# Minibinder changes against a TlpA family disulfide reductase

The target was a TlpA family protein disulfide reductase from Terriglobia, possibly a single domain of it.

Target sequence: MVSKPAPDFTLTDSTGAQVKLSEQKGKVVLLNFWATWCGPCKVEIPWFMSFQQQYKDQNFEVVGVAFDDDGWQMVKPYIAEHKINYRVVLGNDDLDKAYGGIESLPTTFVIGRDGRIASQHKGLVSKATYQEEITRLLKDPAPVERSKIALFREPAR

Starting binder, 63 residues: RPPPPPFLVVPRHAKKEEREALNALFAEMLREIRSGGDPRRAFEEYYRLHPEEFERLARIFRQ

Predicted starting complex, target first:
Amino acid sequence: MVSKPAPDFTLTDSTGAQVKLSEQKGKVVLLNFWATWCGPCKVEIPWFMSFQQQYKDQNFEVVGVAFDDDGWQMVKPYIAEHKINYRVVLGNDDLDKAYGGIESLPTTFVIGRDGRIASQHKGLVSKATYQEEITRLLKDPAPVERSKIALFREPAR
Amino acid sequence: RPPPPPFLVVPRHAKKEEREALNALFAEMLREIRSGGDPRRAFEEYYRLHPEEFERLARIFRQ
């Protein structure tokens, strides 16, 4: 999957809003496949929440894909209890197949601003590994969002 | 030699008992990692010291 365009999808998140991955082009996206019952997945969630908060103004987003068989009945209470601050959608067979078969959790794709998969991680890797990859990819020019970075310099409002 | 089992994962289609067994098996490693430990080092150190647990893990992933 590395160096290939990330497969697109349109799915409904826990709030009822649609998530279309191709509309996130220009952002670095951390796409995390997980489940509420997955022990190693739970270790990563606070890290991803901190990345979401830390990098949100630099065109970065975390998107969680939950594979719980009971769907929103399990996932929505979990989001609320753990105060997950990033978008979560439910996985399905089409998305599983499109991403090369998600056989184990966690599986995480880090997607560059060009919409291409920069890295794939099967299993729990360090927070520092993710932070290094995110910060490296955030240095790439965004095809759409560079002018918004300039807006934070105030003269260009 | 067979390839090493997947690093700190749970099979997506694992049965409830397998999920619980893996979470229990990983518990100390996950505790160390939550406290800032390196996941690769924690995994390698544990299975260097406990090769029989490595075989339990491998059996679960072969299903």

The target site combined a largely nonpolar surface (Trp37, Gly39, Pro40, Val43, Trp47, Leu124) with a loop from Ile102 to Pro106 and nearby Phe67, Asp69 and Asp96. The binder laid an extended loop along this site, set its first helix against the nonpolar surface, and reached target residues 124–126 with the start of its second helix.

All structures and binding effects described here were computed, not measured. Every change was made in the binder, and each candidate was built on and compared with the current lead, initially the starting binder.

## Pro11Asp + Arg12Gln

Computed binding went down sharply with Pro11Asp + Arg12Gln. In the binder's loop, Pro11 had only grazed the target, but Arg12 had lain against target Phe67 and Leu105 and formed a salt bridge with Asp96. No reliable pose emerged. Removing a positive charge and adding a negative one near acidic residues may have been responsible.

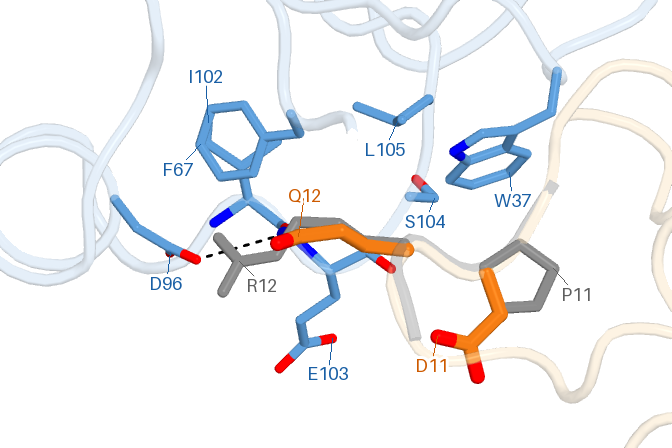
Arg12Gln and Pro11Asp near target Phe67, Asp96 and Leu105, with old side chains gray, new ones orange and target residues blue. Dashes in these pictures mark polar contacts in a single prediction; the text goes by what most predictions agree on, which may be fewer bonds.

## Arg12Asn + Pro39Ser

Arg12Asn + Pro39Ser came out far behind in the prediction, again without a dependable pose. Asparagine lacks the reach and charge for a salt bridge with target Asp96. Serine replaced a ring in the binder's second helix that had rested on target Leu124, Val125 and Ser126. Either loss could have mattered.

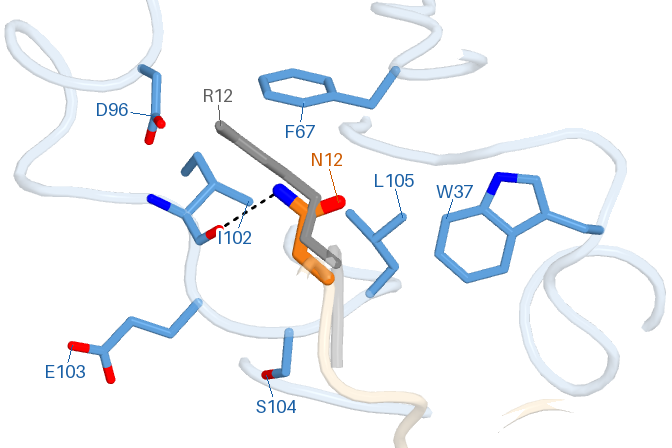
Arg12Asn near target Phe67, Asp96 and Leu105.

## Ile33Thr + Pro39Ala

Ile33Thr + Pro39Ala was predicted to impair binding severely. Ile33, in the first helix, had touched target Val43, Trp47 and Leu124, whereas the smaller, polar threonine held no stable contact. Ala39 kept only target Leu124. Binder Phe26 gained contacts while Leu30 lost its own, suggesting that the helix had shifted.

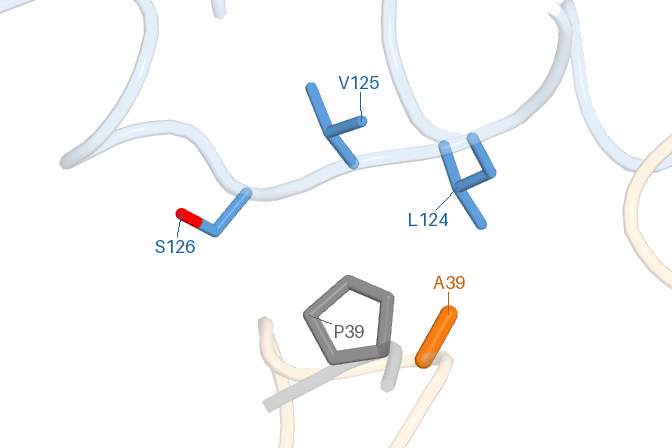
Pro39Ala beside target Leu124, Val125 and Ser126.

## His13Arg + Phe26Tyr

With His13Arg + Phe26Tyr, computed binding went up. His13, in the loop, had made no lasting contact, but the longer, charged arginine formed a salt bridge with target Asp96. Tyr26, in the first helix, rested on target Pro40 as phenylalanine had. The new bridge was a plausible explanation, although neither change was tested alone. Both were carried forward in the current lead.

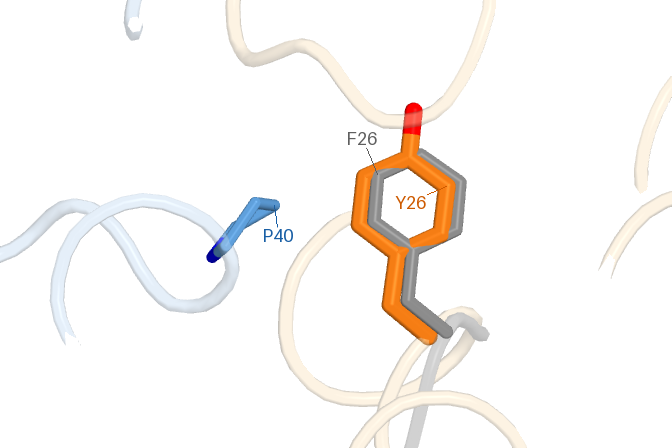
Phe26Tyr beside target Pro40.

## Leu8Met + Arg12Ile

The pair Leu8Met + Arg12Ile came out behind in the prediction. Met8, in the loop, preserved leucine's contacts with target Pro40 and Leu124. Ile12 still met target Phe67 and Leu105 and kept the backbone hydrogen bond to Glu103, but lost the Asp96 salt bridge and a hydrogen bond to the Ile102 backbone. A nonpolar side chain apparently did only part of arginine's job.

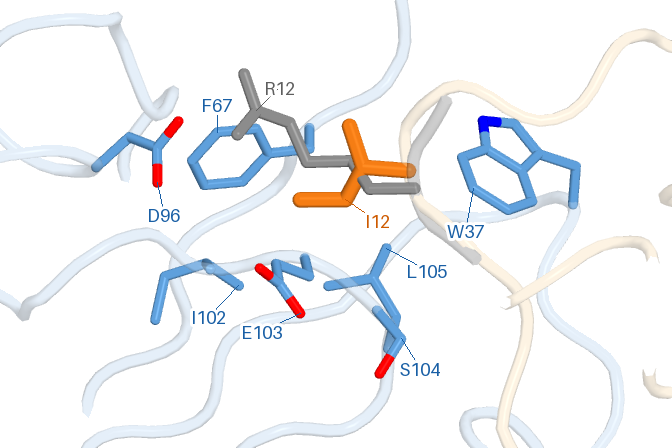
Arg12Ile among target Phe67, Asp96, Ile102 and Leu105.

## Arg13Lys + Arg34Val

Arg13Lys + Arg34Val lowered computed binding. Despite its positive charge, Lys13 did not maintain the salt bridge with target Asp96, perhaps because it lacks arginine's reach and broad hydrogen-bonding tip. Val34, in the first helix, still touched target Val43, so the lost bridge was the more visible difference.

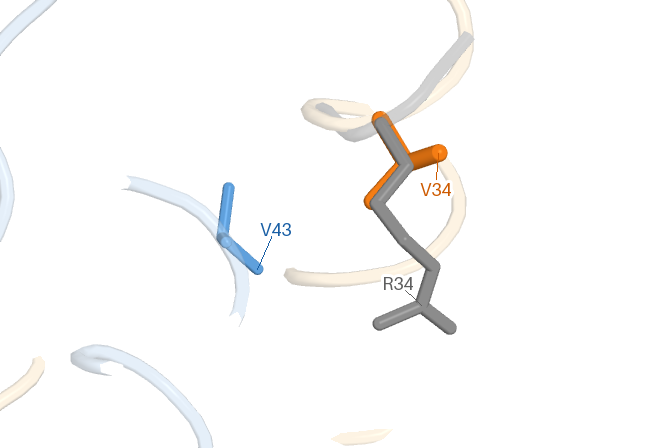
Arg34Val beside target Val43.

## Leu8Asn + Pro39Glu

The prediction put Leu8Asn + Pro39Glu far behind and gave no trustworthy pose. Both original binder residues had touched target Leu124, and Leu8 had also met Pro40. An amide and a charged carboxylate were probably poor partners for that nonpolar surface.

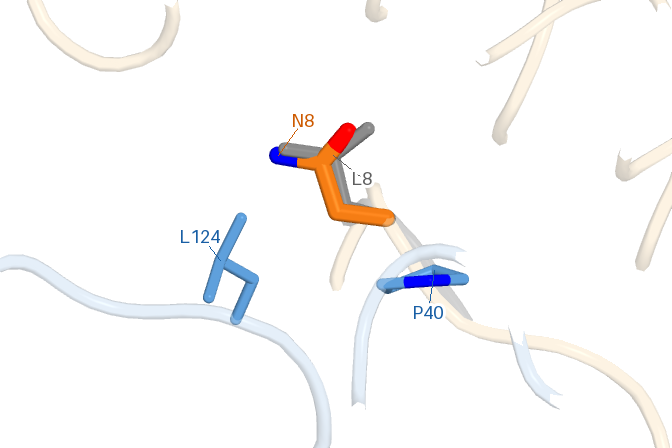
Leu8Asn near target Pro40 and Leu124.

## Arg13His + Leu30Trp

Computed binding fell steeply for Arg13His + Leu30Trp. Restoring histidine removed position 13's salt bridge with target Asp96. Trp30, in the first helix, covered target Gly39, Pro40 and Val43 as leucine had, but binder Tyr26 lost contact with Pro40. The bulky indole may have crowded its neighbour.

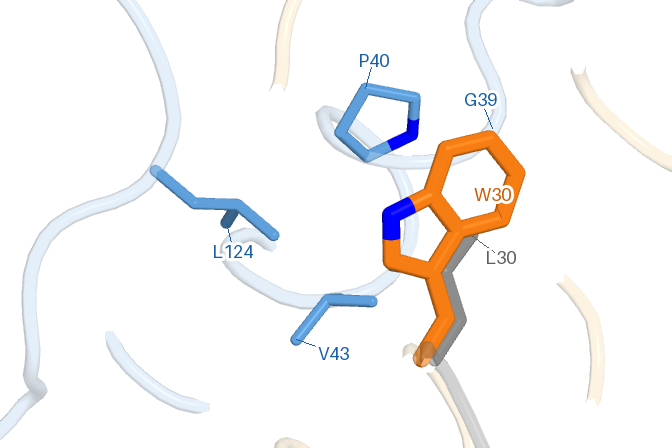
Leu30Trp against target Gly39, Pro40 and Val43.

## Leu8Thr + Arg34Gln

Leu8Thr + Arg34Gln was predicted to impair binding greatly. Thr8 retained target Pro40 and Leu124 and added a hydrogen bond to the Leu124 backbone, while Gln34 still touched target Val43. These contacts did not explain the drop, though threonine offers less nonpolar surface than leucine.

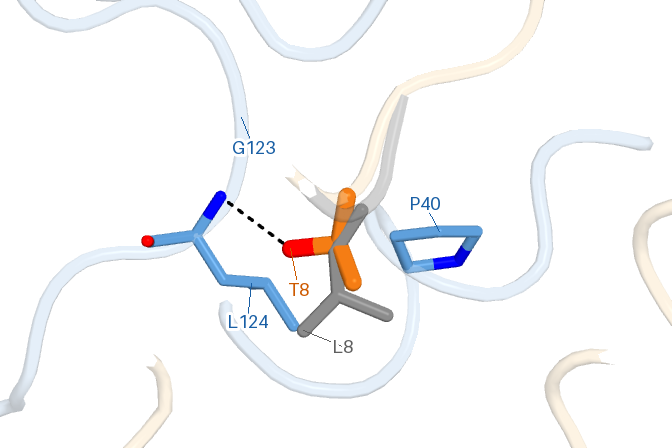
Leu8Thr beside target Pro40, Gly123 and Leu124.

## Leu30Asn + Asp38Ser

A large fall in computed binding followed Leu30Asn + Asp38Ser. Asn30 kept target Val43 but lost Gly39 and Pro40. In the loop before the second helix, Ser38 gave up only a faint contact with target Ser126. Placing a polar amide on the nonpolar patch seemed the likelier cause.

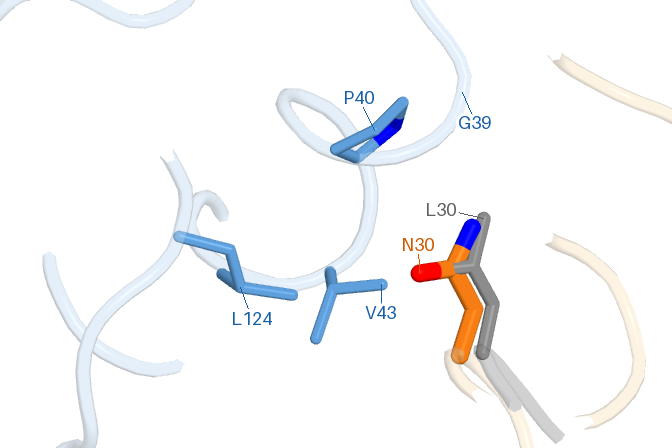
Leu30Asn near target Gly39, Pro40 and Val43.

## Arg13Tyr + Tyr26Gln

Arg13Tyr + Tyr26Gln came out a long way behind in the prediction. Uncharged Tyr13 lost the salt bridge with target Asp96, and Gln26 merely brushed target Pro40, where an aromatic ring had lain. A new contact between binder Val9 and target Gly123 evidently did not compensate.

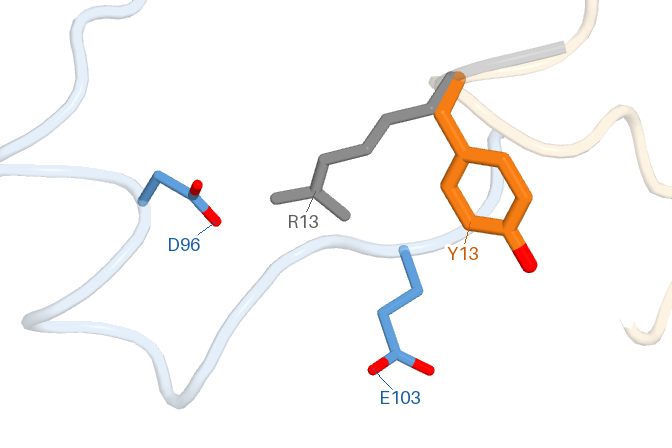
Arg13Tyr near target Asp96 and Glu103.

## Phe7Pro + Leu8Val

For Phe7Pro + Leu8Val, computed binding went down substantially. Phe7 had lightly touched target Lys122, Gly123 and Leu124, while proline grazed only Lys122. Val8 kept target Pro40 and Leu124 and formed a backbone hydrogen bond with Leu124. So small a contact difference left the result largely unexplained, although smaller side chains and a stiffer loop may have contributed.

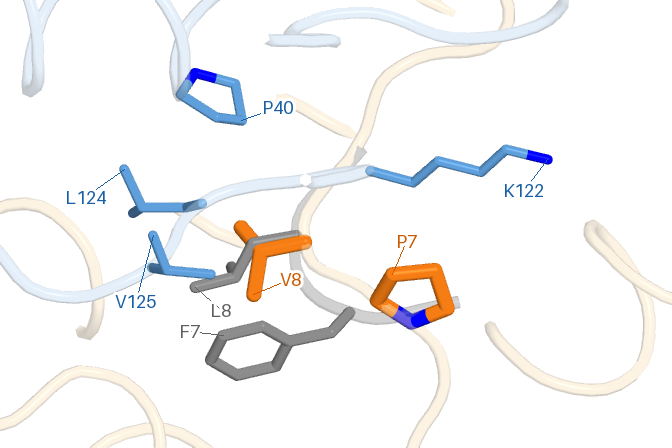
Leu8Val and Phe7Pro near target Pro40, Lys122 and Leu124.

## Val10Ile + Glu20Arg

Val10Ile + Glu20Arg was predicted to improve binding. Ile10, in the loop, kept valine's contacts with target Trp37 and Pro40 and its backbone hydrogen bond to Leu105. Position 20, in the first helix, had no stable contact before or after. Elsewhere, binder Arg12 settled against target Ile102, and binder Arg19 gained a salt bridge with target Asp69. Isoleucine's extra carbon, the charge reversal, or both may have helped. This candidate became the current lead, keeping both changes.

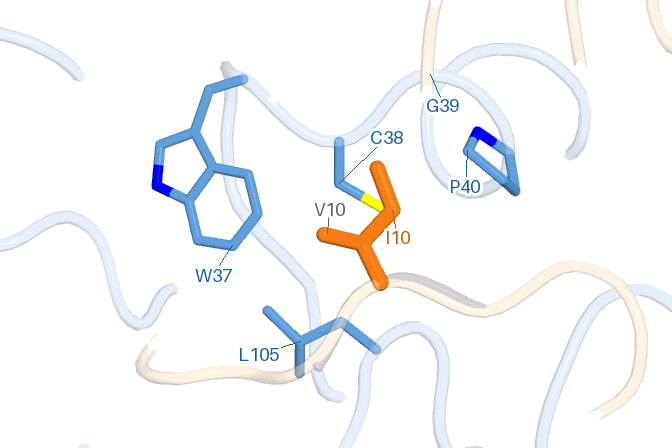
Val10Ile beside target Trp37, Pro40 and Leu105.

## Tyr26Leu + Leu30Ile

Computed binding dropped heavily with Tyr26Leu + Leu30Ile. Leu26 still met target Pro40, and Ile30 still met Gly39, Pro40 and Val43, but binder Pro39 lost target Leu124. Side-chain shape may therefore have mattered beyond nonpolar character, by setting how the helices sat.

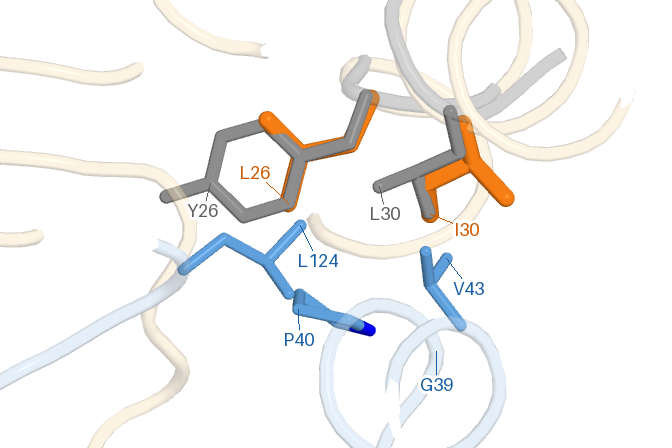
Leu30Ile and Tyr26Leu against target Gly39, Pro40 and Val43.

## Arg19Gln + Tyr26His

Arg19Gln + Tyr26His finished far behind in the prediction. Gln19, in the first helix, stayed against target Trp37 but lost the salt bridge with Asp69. The smaller, more polar ring of His26 only skimmed target Pro40. Both losses plausibly contributed.

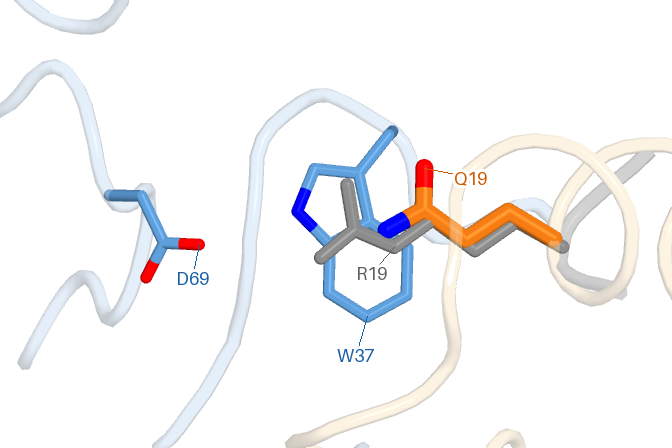
Arg19Gln near target Trp37 and Asp69.

## Glu18Thr + Phe61Leu

Glu18Thr + Phe61Leu left computed binding about the same. Neither position, in the first and third helices respectively, held a stable target contact before or after, which fitted the neutral result. The changes were not carried forward.

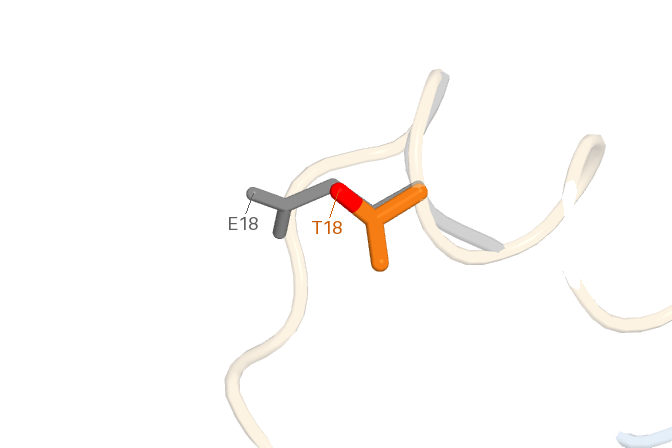
Glu18Thr, with no target residue close enough to be drawn.

## Tyr26Phe + Pro39Ser

Tyr26Phe + Pro39Ser was predicted to impair binding by a wide margin. Phe26 spread from target Pro40 onto Gly39, Val43 and Leu124, but Ser39 lost all of proline's contacts. Binder Leu30 also lost target Gly39 and Pro40, and binder Ile33 lost target Trp47. The rearrangement resembled that seen with Ile33Thr + Pro39Ala, suggesting that the proline helped seat the helices.

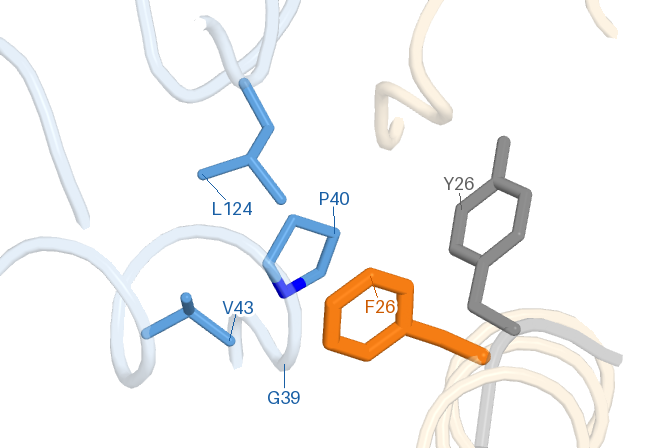
Tyr26Phe beside target Gly39, Pro40, Val43 and Leu124.

## The final design

The best design overall carried Val10Ile + His13Arg + Glu20Arg + Phe26Tyr. It came out far ahead of the starting binder in the prediction, with a confidently modelled interface.

Final sequence: RPPPPPFLVIPRRAKKEERRALNALYAEMLREIRSGGDPRRAFEEYYRLHPEEFERLARIFRQ

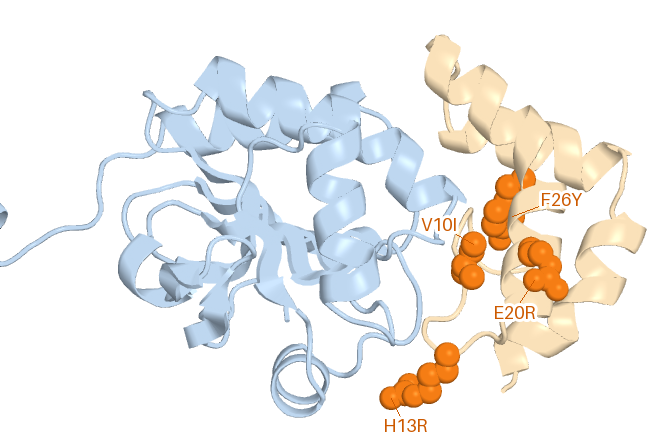
The whole final complex, with the target pale blue, the binder pale orange and the side chains that differ from the start as orange spheres.

## What the predictions favored

The predictions favored arginines at binder positions 12 and 13, both paired with target Asp96, and at 19, against target Trp37 and Asp69. The binder's loop was held by backbone hydrogen bonds from positions 10 and 12 to target Leu105 and Glu103. Binder Asn23, never varied, hydrogen-bonded to the backbone of target Trp37 and Gly39.

On the nonpolar surface, the favored binder residues were Leu8 at target Leu124, Ile10 at Trp37 and Pro40, Tyr26 at Pro40, Leu30 across Gly39, Pro40 and Val43, Ile33 at Trp47 and Leu124, and Pro39 against residues 124–126.

Because changes came in pairs, these individual preferences remained inferences. Taken together, the predictions argued against replacing the bridging arginines, even with lysine at 13, putting small or polar side chains on the nonpolar surface, changing the size or branching of Leu30, or giving up Pro39.